# Mutating an antibody Fv against a bacterial phosphoesterase

Target, a bacterial phosphoesterase: MKILIIGDSHNNLSNLRHVMGFAKKNKAGAIIHTGDWGNFDNVKSVSDYGIPLYSCLGNADIDPNFKFEEFVKIEIDGVKIGIIHNIKKLKENREKFDIVFCGHTHKQNQEKNVINPGALENGINFAIYDTKTNQVEFMHE

Starting Fv, with heavy chain (HC) and light chain (LC) each numbered sequentially: VH: QITLKESGPTLVKPTQTLTLTCTVSGFSVESHGVNWIRQPPGKALEWLGVITGENTLLYNAAFMSRLTITKDNSKNQVVLTMNNMDPVDTATYYCARAGDGGRPWLMDYWGQGTLVTVSS VL: DIQMTQSPSSLSASVGDRVTITCKASQDIIKYLAWYQQKPGKAPKLLIYDASTRFTGVPDRFSGSGYGTDFTFTISSLQPEDIATYFCQQGFLQSWTFGQGTKLEIK

Predicted starting complex, target first:
Amino acid sequence: MKILIIGDSHNNLSNLRHVMGFAKKNKAGAIIHTGDWGNFDNVKSVSDYGIPLYSCLGNADIDPNFKFEEFVKIEIDGVKIGIIHNIKKLKENREKFDIVFCGHTHKQNQEKNVINPGALENGINFAIYDTKTNQVEFMHE
Amino acid sequence: QITLKESGPTLVKPTQTLTLTCTVSGFSVESHGVNWIRQPPGKALEWLGVITGENTLLYNAAFMSRLTITKDNSKNQVVLTMNNMDPVDTATYYCARAGDGGRPWLMDYWGQGTLVTVSS
Amino acid sequence: DIQMTQSPSSLSASVGDRVTITCKASQDIIKYLAWYQQKPGKAPKLLIYDASTRFTGVPDRFSGSGYGTDFTFTISSLQPEDIATYFCQQGFLQSWTFGQGTKLEIK
Repeated sequence: MKILIIGDSHNNLSNLRHVMGFAKKNKAGAIIHTGDWGNFDNVKSVSDYGIPLYSCLGNADIDPNFKFEEFVKIEIDGVKIGIIHNIKKLKENREKFDIVFCGHTHKQNQEKNVINPGALENGINFAIYDTKTNQVEFMHE
Repeated sequence: QITLKESGPTLVKPTQTLTLTCTVSGFSVESHGVNWIRQPPGKALEWLGVITGENTLLYNAAFMSRLTITKDNSKNQVVLTMNNMDPVDTATYYCARAGDGGRPWLMDYWGQGTLVTVSS
Repeated sequence: DIQMTQSPSSLSASVGDRVTITCKASQDIIKYLAWYQQKPGKAPKLLIYDASTRFTGVPDRFSGSGYGTDFTFTISSLQPEDIATYFCQQGFLQSWTFGQGTKLEIK
């Protein structure tokens, strides 16, 4: 399964729509957003694409409708995935997960099993994770 | 002709592990997922977890430490394992087919359920 | 967790009556809401999904509406076979919850 990894969109709906177009074209099976949506209407717009969406709470997600979990645990194709906006707030041992997706710093980065896709706020920065190959591809335009 | 059937023990002692099997017919567990849900006597339904046809696993956080959901594609079965059973876990347990079209949360066809009693 | 609050908890009505049940979410769940019917001694059955879409084979007298936090389930003309408990369920993101149920009885 190919998974689109995005975060830190900070109410940039135009960039969200751009990457969702990429997700549809490339047949992504899931979307992971690492928090900092900035506006709950953006969650509604992304959800309308009909691709399963998983998300955690970011520090800029202050609307009362953002009662999201700070740390999300899912498993896809046997891959144990953690999702947390600020990796410094992770209370569990990161080695319990095969991969952890985070945000907050707005910088594309990989440190061991921790992946940050970068930010959608001011540019087209994201990652594609393929559960079949265990490969992370960073994308920017 | 879509059917789901829960099978396993109806009486479990405290601290023991519960194992329930959902056997499905009329669809493949590779094409649709299976949810597990329980209903304590006189109480609301509680979602426990799902395994999708694409092998996404989600657990209810309240039960996550005690739950394992696995599937066997060749037998068309999904198995729920719940550790450290307590009398408060007494409930009717259901399996239900996950909806299609990106709706793993949707429970479109349900099994008949099986009552599991946890007591000494 | 997203709390789902149903109203009323029980309801008694006559054949032919219009019956309305409401479900309120503790946060915006968009349209990710389903309604189920559970008759005494039987498994639940899906009636409505995505707030307003009838599942296959569900009679036209059953309908749903709503968006965001406030949802309504309606039986336009109550029939004797509609005696059941009705549940709402939200399917937003990765943590799914049910309402407490509404027991419907015929006078």

All structures and outcomes here are computed predictions, not laboratory measurements.

## HC L to I at position 58, HC G to R at position 102

HC L58 rests against target Y54 and I74, while HC G102 grazes target G50 and P52. What follows from reshaping one and enlarging the other?

Prediction: The candidate is predicted to bind far worse than the start, which remains the current lead. No reliable binding geometry emerges. Either altered branching at 58 or the bulky, charged R102 could be responsible.

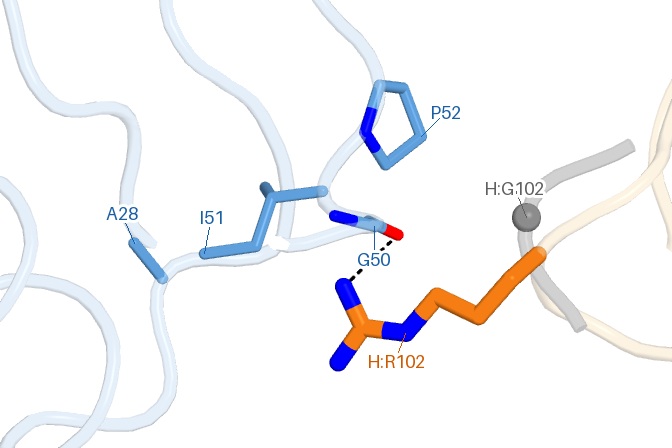
HC G to R at position 102 near target G50, I51 and P52, with the old side chain gray, the new one orange and target residues blue. Each close-up shows one of several predicted models, with close polar atoms joined by dashes; the text follows the consensus of the predictions, so the two can differ.

## HC T to A at position 56, HC L to V at position 58

HC T56 touches target I76, along the strand from L58's partner I74. How do two smaller side chains fare?

Prediction: Much worse binding is predicted, and the current lead stays. The Fv's placement is uncertain. Shortening both residues may leave this nonpolar patch poorly covered, though their effects cannot be separated.

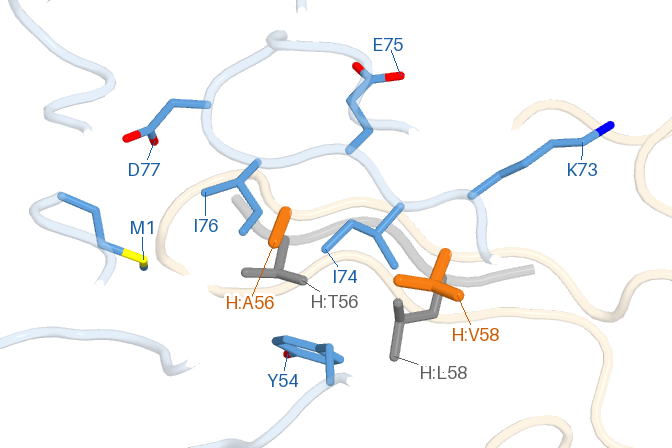
HC T to A at position 56 and L to V at position 58, overlaid on the earlier pose near target Y54, I74 and I76.

## HC G to D at position 101, LC Q to Y at position 94

HC G101 brushes target G50. LC Q94 lies against target Y54 and V72 and hydrogen-bonds to the S55 backbone. What do an acid and an aromatic ring do here?

Prediction: This pair is predicted to bind far worse and is dropped. Its contacts are unresolved. A rigid ring might fail to reproduce the amide's backbone bond, but this candidate alone cannot assign blame.

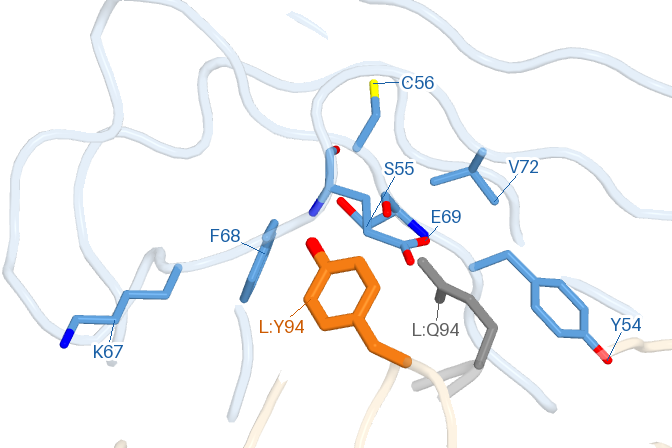
LC Q to Y at position 94, overlaid on the earlier pose near target Y54, S55 and V72.

## HC E to M at position 54, LC L to M at position 93

HC E54 contacts target M1, and LC L93 sits against target L53 and F68. Does flexible, nonpolar M suit these sites?

Prediction: The candidate is expected to bind worse, so neither mutation is kept. The modelled complex is too uncertain to explain why. Possibly unbranched M fills the space at 93 less snugly.

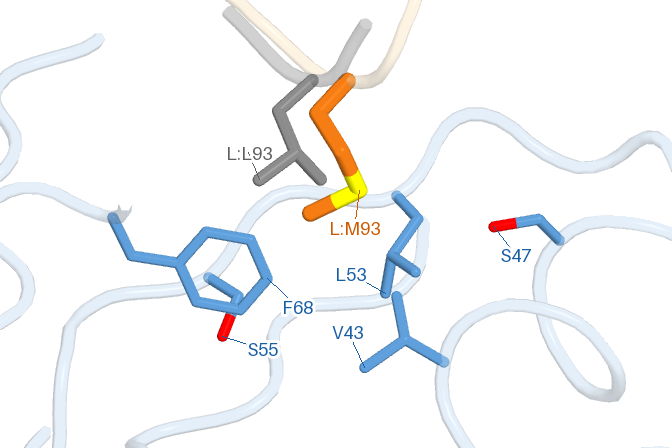
LC L to M at position 93, with target V43, L53 and F68.

## LC D to V at position 28

LC D28 forms a salt bridge with target K44, touches F40 and N65, and hydrogen-bonds through its backbone to N65. Can a nonpolar residue take its place?

Prediction: Predicted binding is far worse, and D28 stays. No dependable arrangement is found. V cannot pair with the charge on K44, and its branching may also disturb the loop.

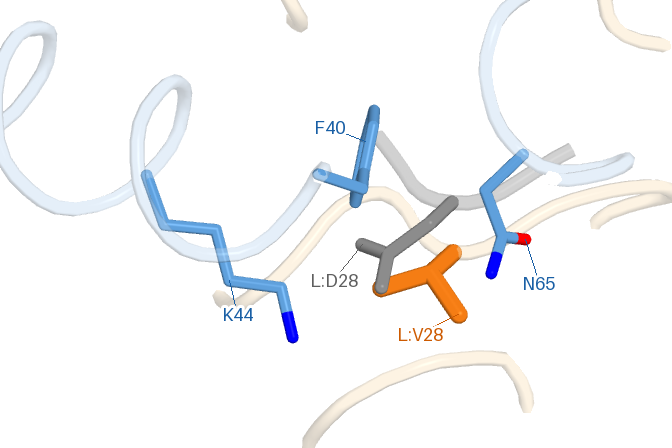
LC D to V at position 28, with target F40, K44 and N65.

## HC T to V at position 56, HC G to D at position 101

HC T56 meets target I76, while HC G101 only skims target G50. What happens when a hydroxyl becomes a methyl and the loop at 101 gains an acid?

Prediction: The candidate is predicted to bind better and becomes the current lead, with both mutations. V56 still meets I76, D101 grazes target P52, and HC N55 gains a hydrogen bond to target D77. V plausibly suits nonpolar I76 while preserving T's shape, though neither mutation is isolated. Since D101 is acceptable here, Y94 probably caused the earlier loss.

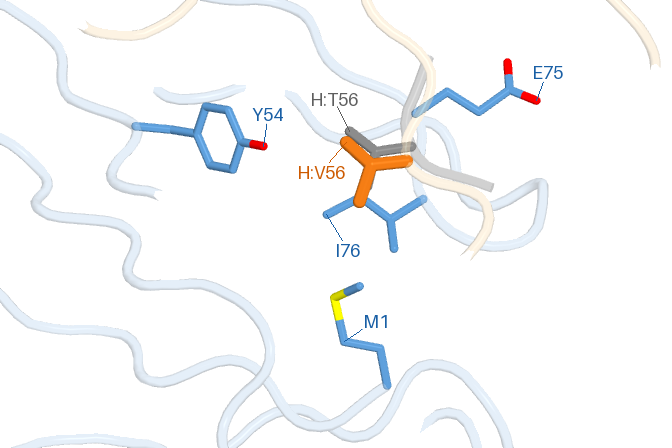
HC T to V at position 56, with target M1, Y54 and I76.

## HC L to E at position 58

HC L58 covers target Y54 and I74. How does a carboxylate fare there?

Prediction: Far worse binding is predicted, leaving the current lead unchanged. The Fv has no well-defined position. Burying a charge against these largely nonpolar residues probably costs hydration without supplying a charged partner.

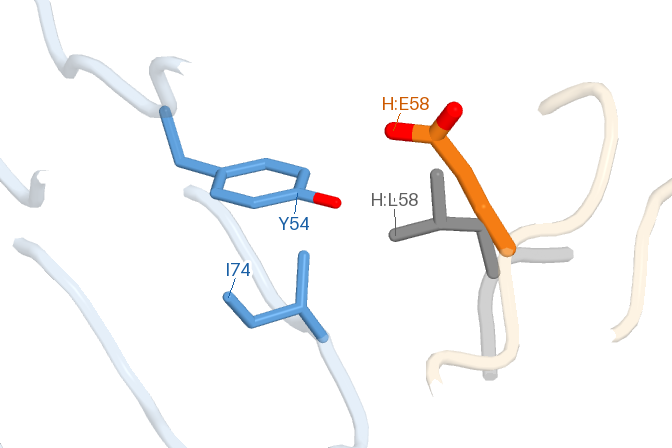
HC L to E at position 58, with target Y54 and I74.

## HC D to M at position 101, LC Q to W at position 94

HC D101 lightly contacts target P52. LC Q94 touches target V72 and bonds to the S55 backbone. What comes of two larger, more hydrophobic residues?

Prediction: The pair is predicted to bind much worse and is set aside. Its contacts cannot be read reliably. Both candidates with a ring at 94 fare badly, suggesting a need for a slender polar residue, although both also change 101.

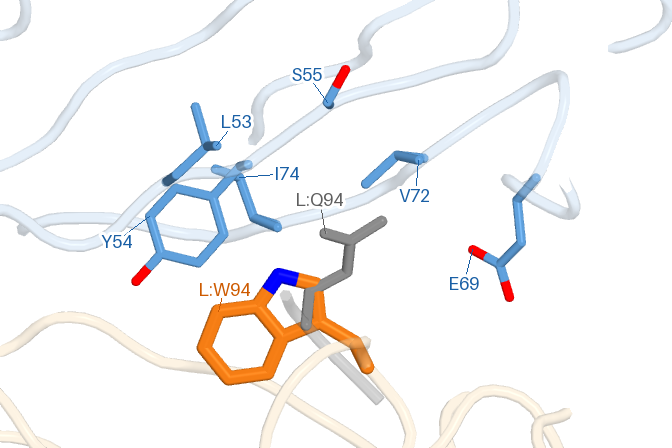
LC Q to W at position 94, overlaid on the earlier pose near target Y54, S55 and V72.

## HC V to L at position 29, LC Y to F at position 32

HC V29 has no persistent contact with the target, while LC Y32 leans on target S47. What is the effect of lengthening the first and removing the second's hydroxyl?

Prediction: Better binding is predicted, and both mutations enter the current lead. L29 still makes no lasting contact, and F32 still leans on S47, so the contacts do not explain the gain. Improved loop packing or easier burial of the ring are possibilities.

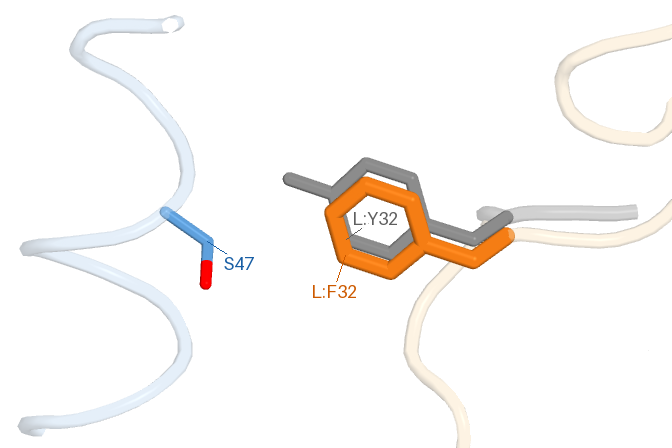
LC Y to F at position 32, with target S47.

## LC F to R at position 32

The LC F32 ring lies against S47 in a target helix. Can a long, positive side chain serve instead?

Prediction: This candidate is predicted to bind worse, so F32 stays. R32 hardly reaches S47, and LC I30 loses its contact with target F40. The ring likely offers a flat packing surface and steadies its neighbours.

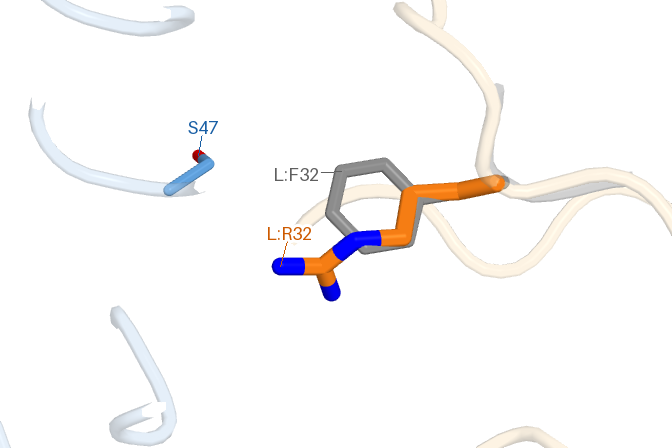
LC F to R at position 32, with target S47.

## LC D to N at position 28

LC D28 still pairs with target K44 and contacts F40 and N65. What if its shape is kept but its charge removed?

Prediction: Binding is predicted to be far worse, and the current lead holds. No trustworthy complex results. With both N and V faring badly, the salt bridge is the likely requirement.

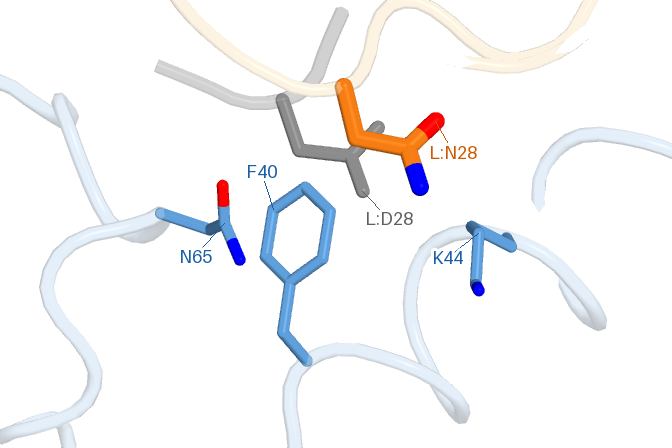
LC D to N at position 28, with target F40, K44 and N65.

## HC V to I at position 56, LC L to I at position 93

HC V56 touches target I76, and LC L93 fits against target L53, S55 and F68. How do two conservative swaps compare?

Prediction: Together they are predicted to bind far worse and are discarded. The binding geometry is unclear. An extra carbon may crowd position 56, or branching nearer the backbone may fit poorly at 93.

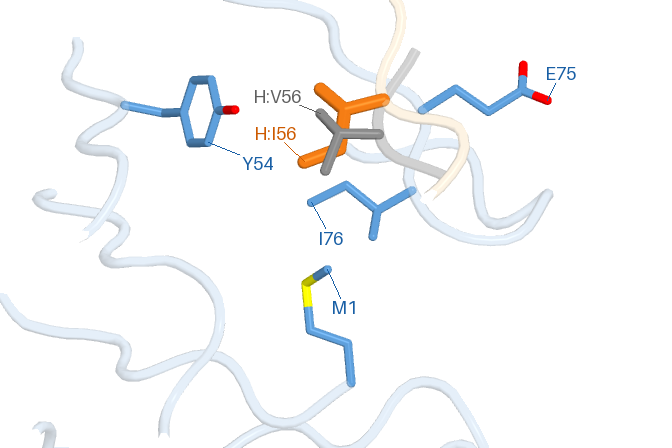
HC V to I at position 56, with target M1, Y54 and I76.

## HC L to F at position 57, LC S to A at position 95

HC L57 lies against target E75, and their backbones share a hydrogen bond. LC S95 just reaches target E69. What follows from adding a ring and removing a hydroxyl?

Prediction: Much worse binding is expected, so neither is carried forward. The Fv cannot be placed with confidence. F57 might disrupt the backbone pairing, or A95 might unsettle the loop carrying LC L93 and Q94.

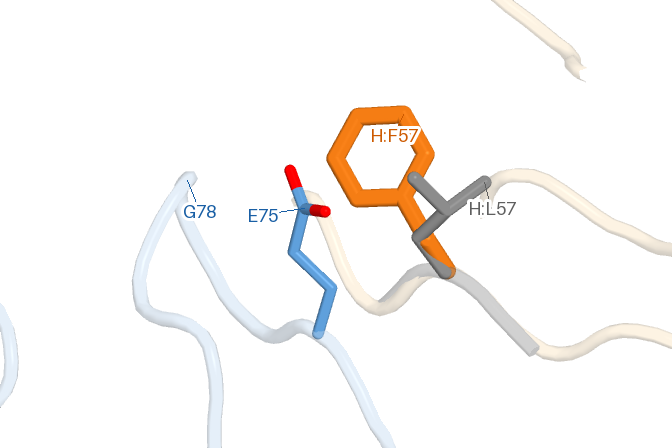
HC L to F at position 57, with target E75 and G78.

## HC E to G at position 54, LC I to T at position 30

HC E54 contacts target M1, while LC I30 covers target F40 and K44. What happens when one side chain disappears and the other becomes smaller and polar?

Prediction: The candidate is predicted to bind worse, and the current lead stands. G54 grazes target M1, I76 and D77. T30 keeps K44, but both it and LC D28 lose F40, and LC S26 and Q27 lose hydrogen bonds to target K67. New packing of D28 against K44 and LC L93 against target V43 apparently fails to compensate.

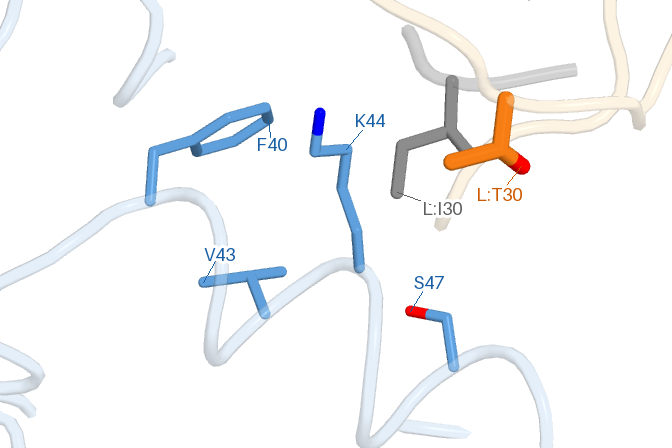
LC I to T at position 30, with target F40, V43 and K44.

## HC E to G at position 54

HC E54 rests against target M1. What does removing its side chain do when LC I30 is retained?

Prediction: This candidate is predicted to bind better and becomes the current lead. G54 only brushes target M1 and D77, so contacts alone do not explain it. G may relax the loop or relieve repulsion from D77. The comparison points to T30 as the previous candidate's liability.

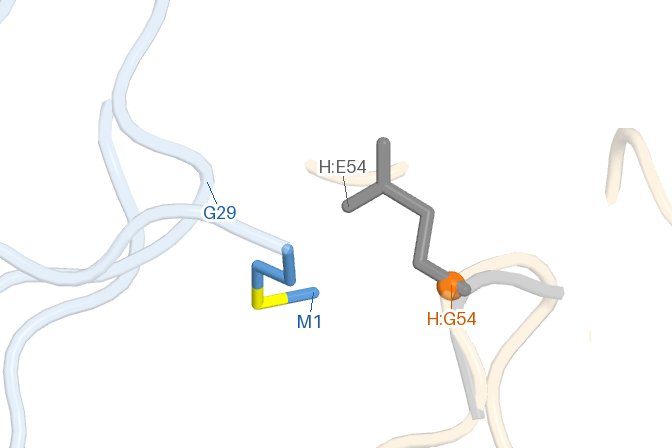
HC E to G at position 54, with target M1 and G29.

## The resulting design and what the target favors

This last candidate is the best overall, predicted to bind far better than the start. It carries HC L29, G54, V56 and D101, and LC F32.

Final sequence: VH: QITLKESGPTLVKPTQTLTLTCTVSGFSLESHGVNWIRQPPGKALEWLGVITGGNVLLYNAAFMSRLTITKDNSKNQVVLTMNNMDPVDTATYYCARAGDDGRPWLMDYWGQGTLVTVSS VL: DIQMTQSPSSLSASVGDRVTITCKASQDIIKFLAWYQQKPGKAPKLLIYDASTRFTGVPDRFSGSGYGTDFTFTISSLQPEDIATYFCQQGFLQSWTFGQGTKLEIK

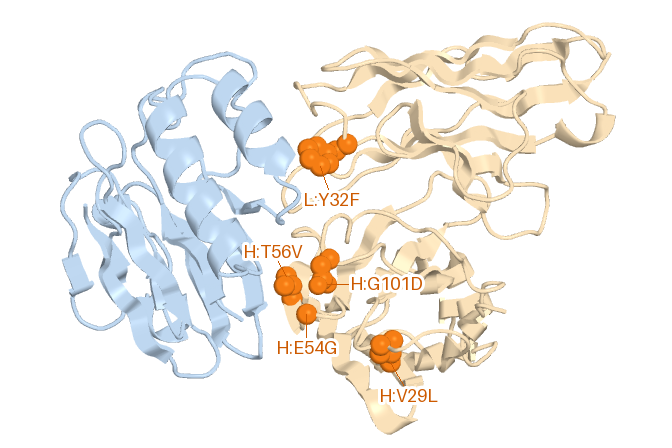
The final complex, with the target pale blue, the binder pale orange and side chains that differ from the start as orange spheres.

On the HC side, the predictions favor backbone pairing of N55 and L57 with target D77 and E75, supported by closely fitting nonpolar residues: V56 against target M1 and I76, and L58 against target Y54 and I74. At HC 54 they prefer G to E.

On the LC side, they favor a negative charge at 28 for target K44, nonpolar I30 against target F40 and V43, and a ring at 32 against target S47. LC F92 and L93 cover the hydrophobic patch around target F68, while Q94 hydrogen-bonds to target E69 and the S55 backbone.

The predictions argue against neutralizing LC 28, or placing E at HC 58, T at LC 30 or R at LC 32. With less certainty, because the mutations come in pairs, they also disfavor rings at LC 94 and HC 57, and even similar nonpolar replacements for HC L58 and LC L93.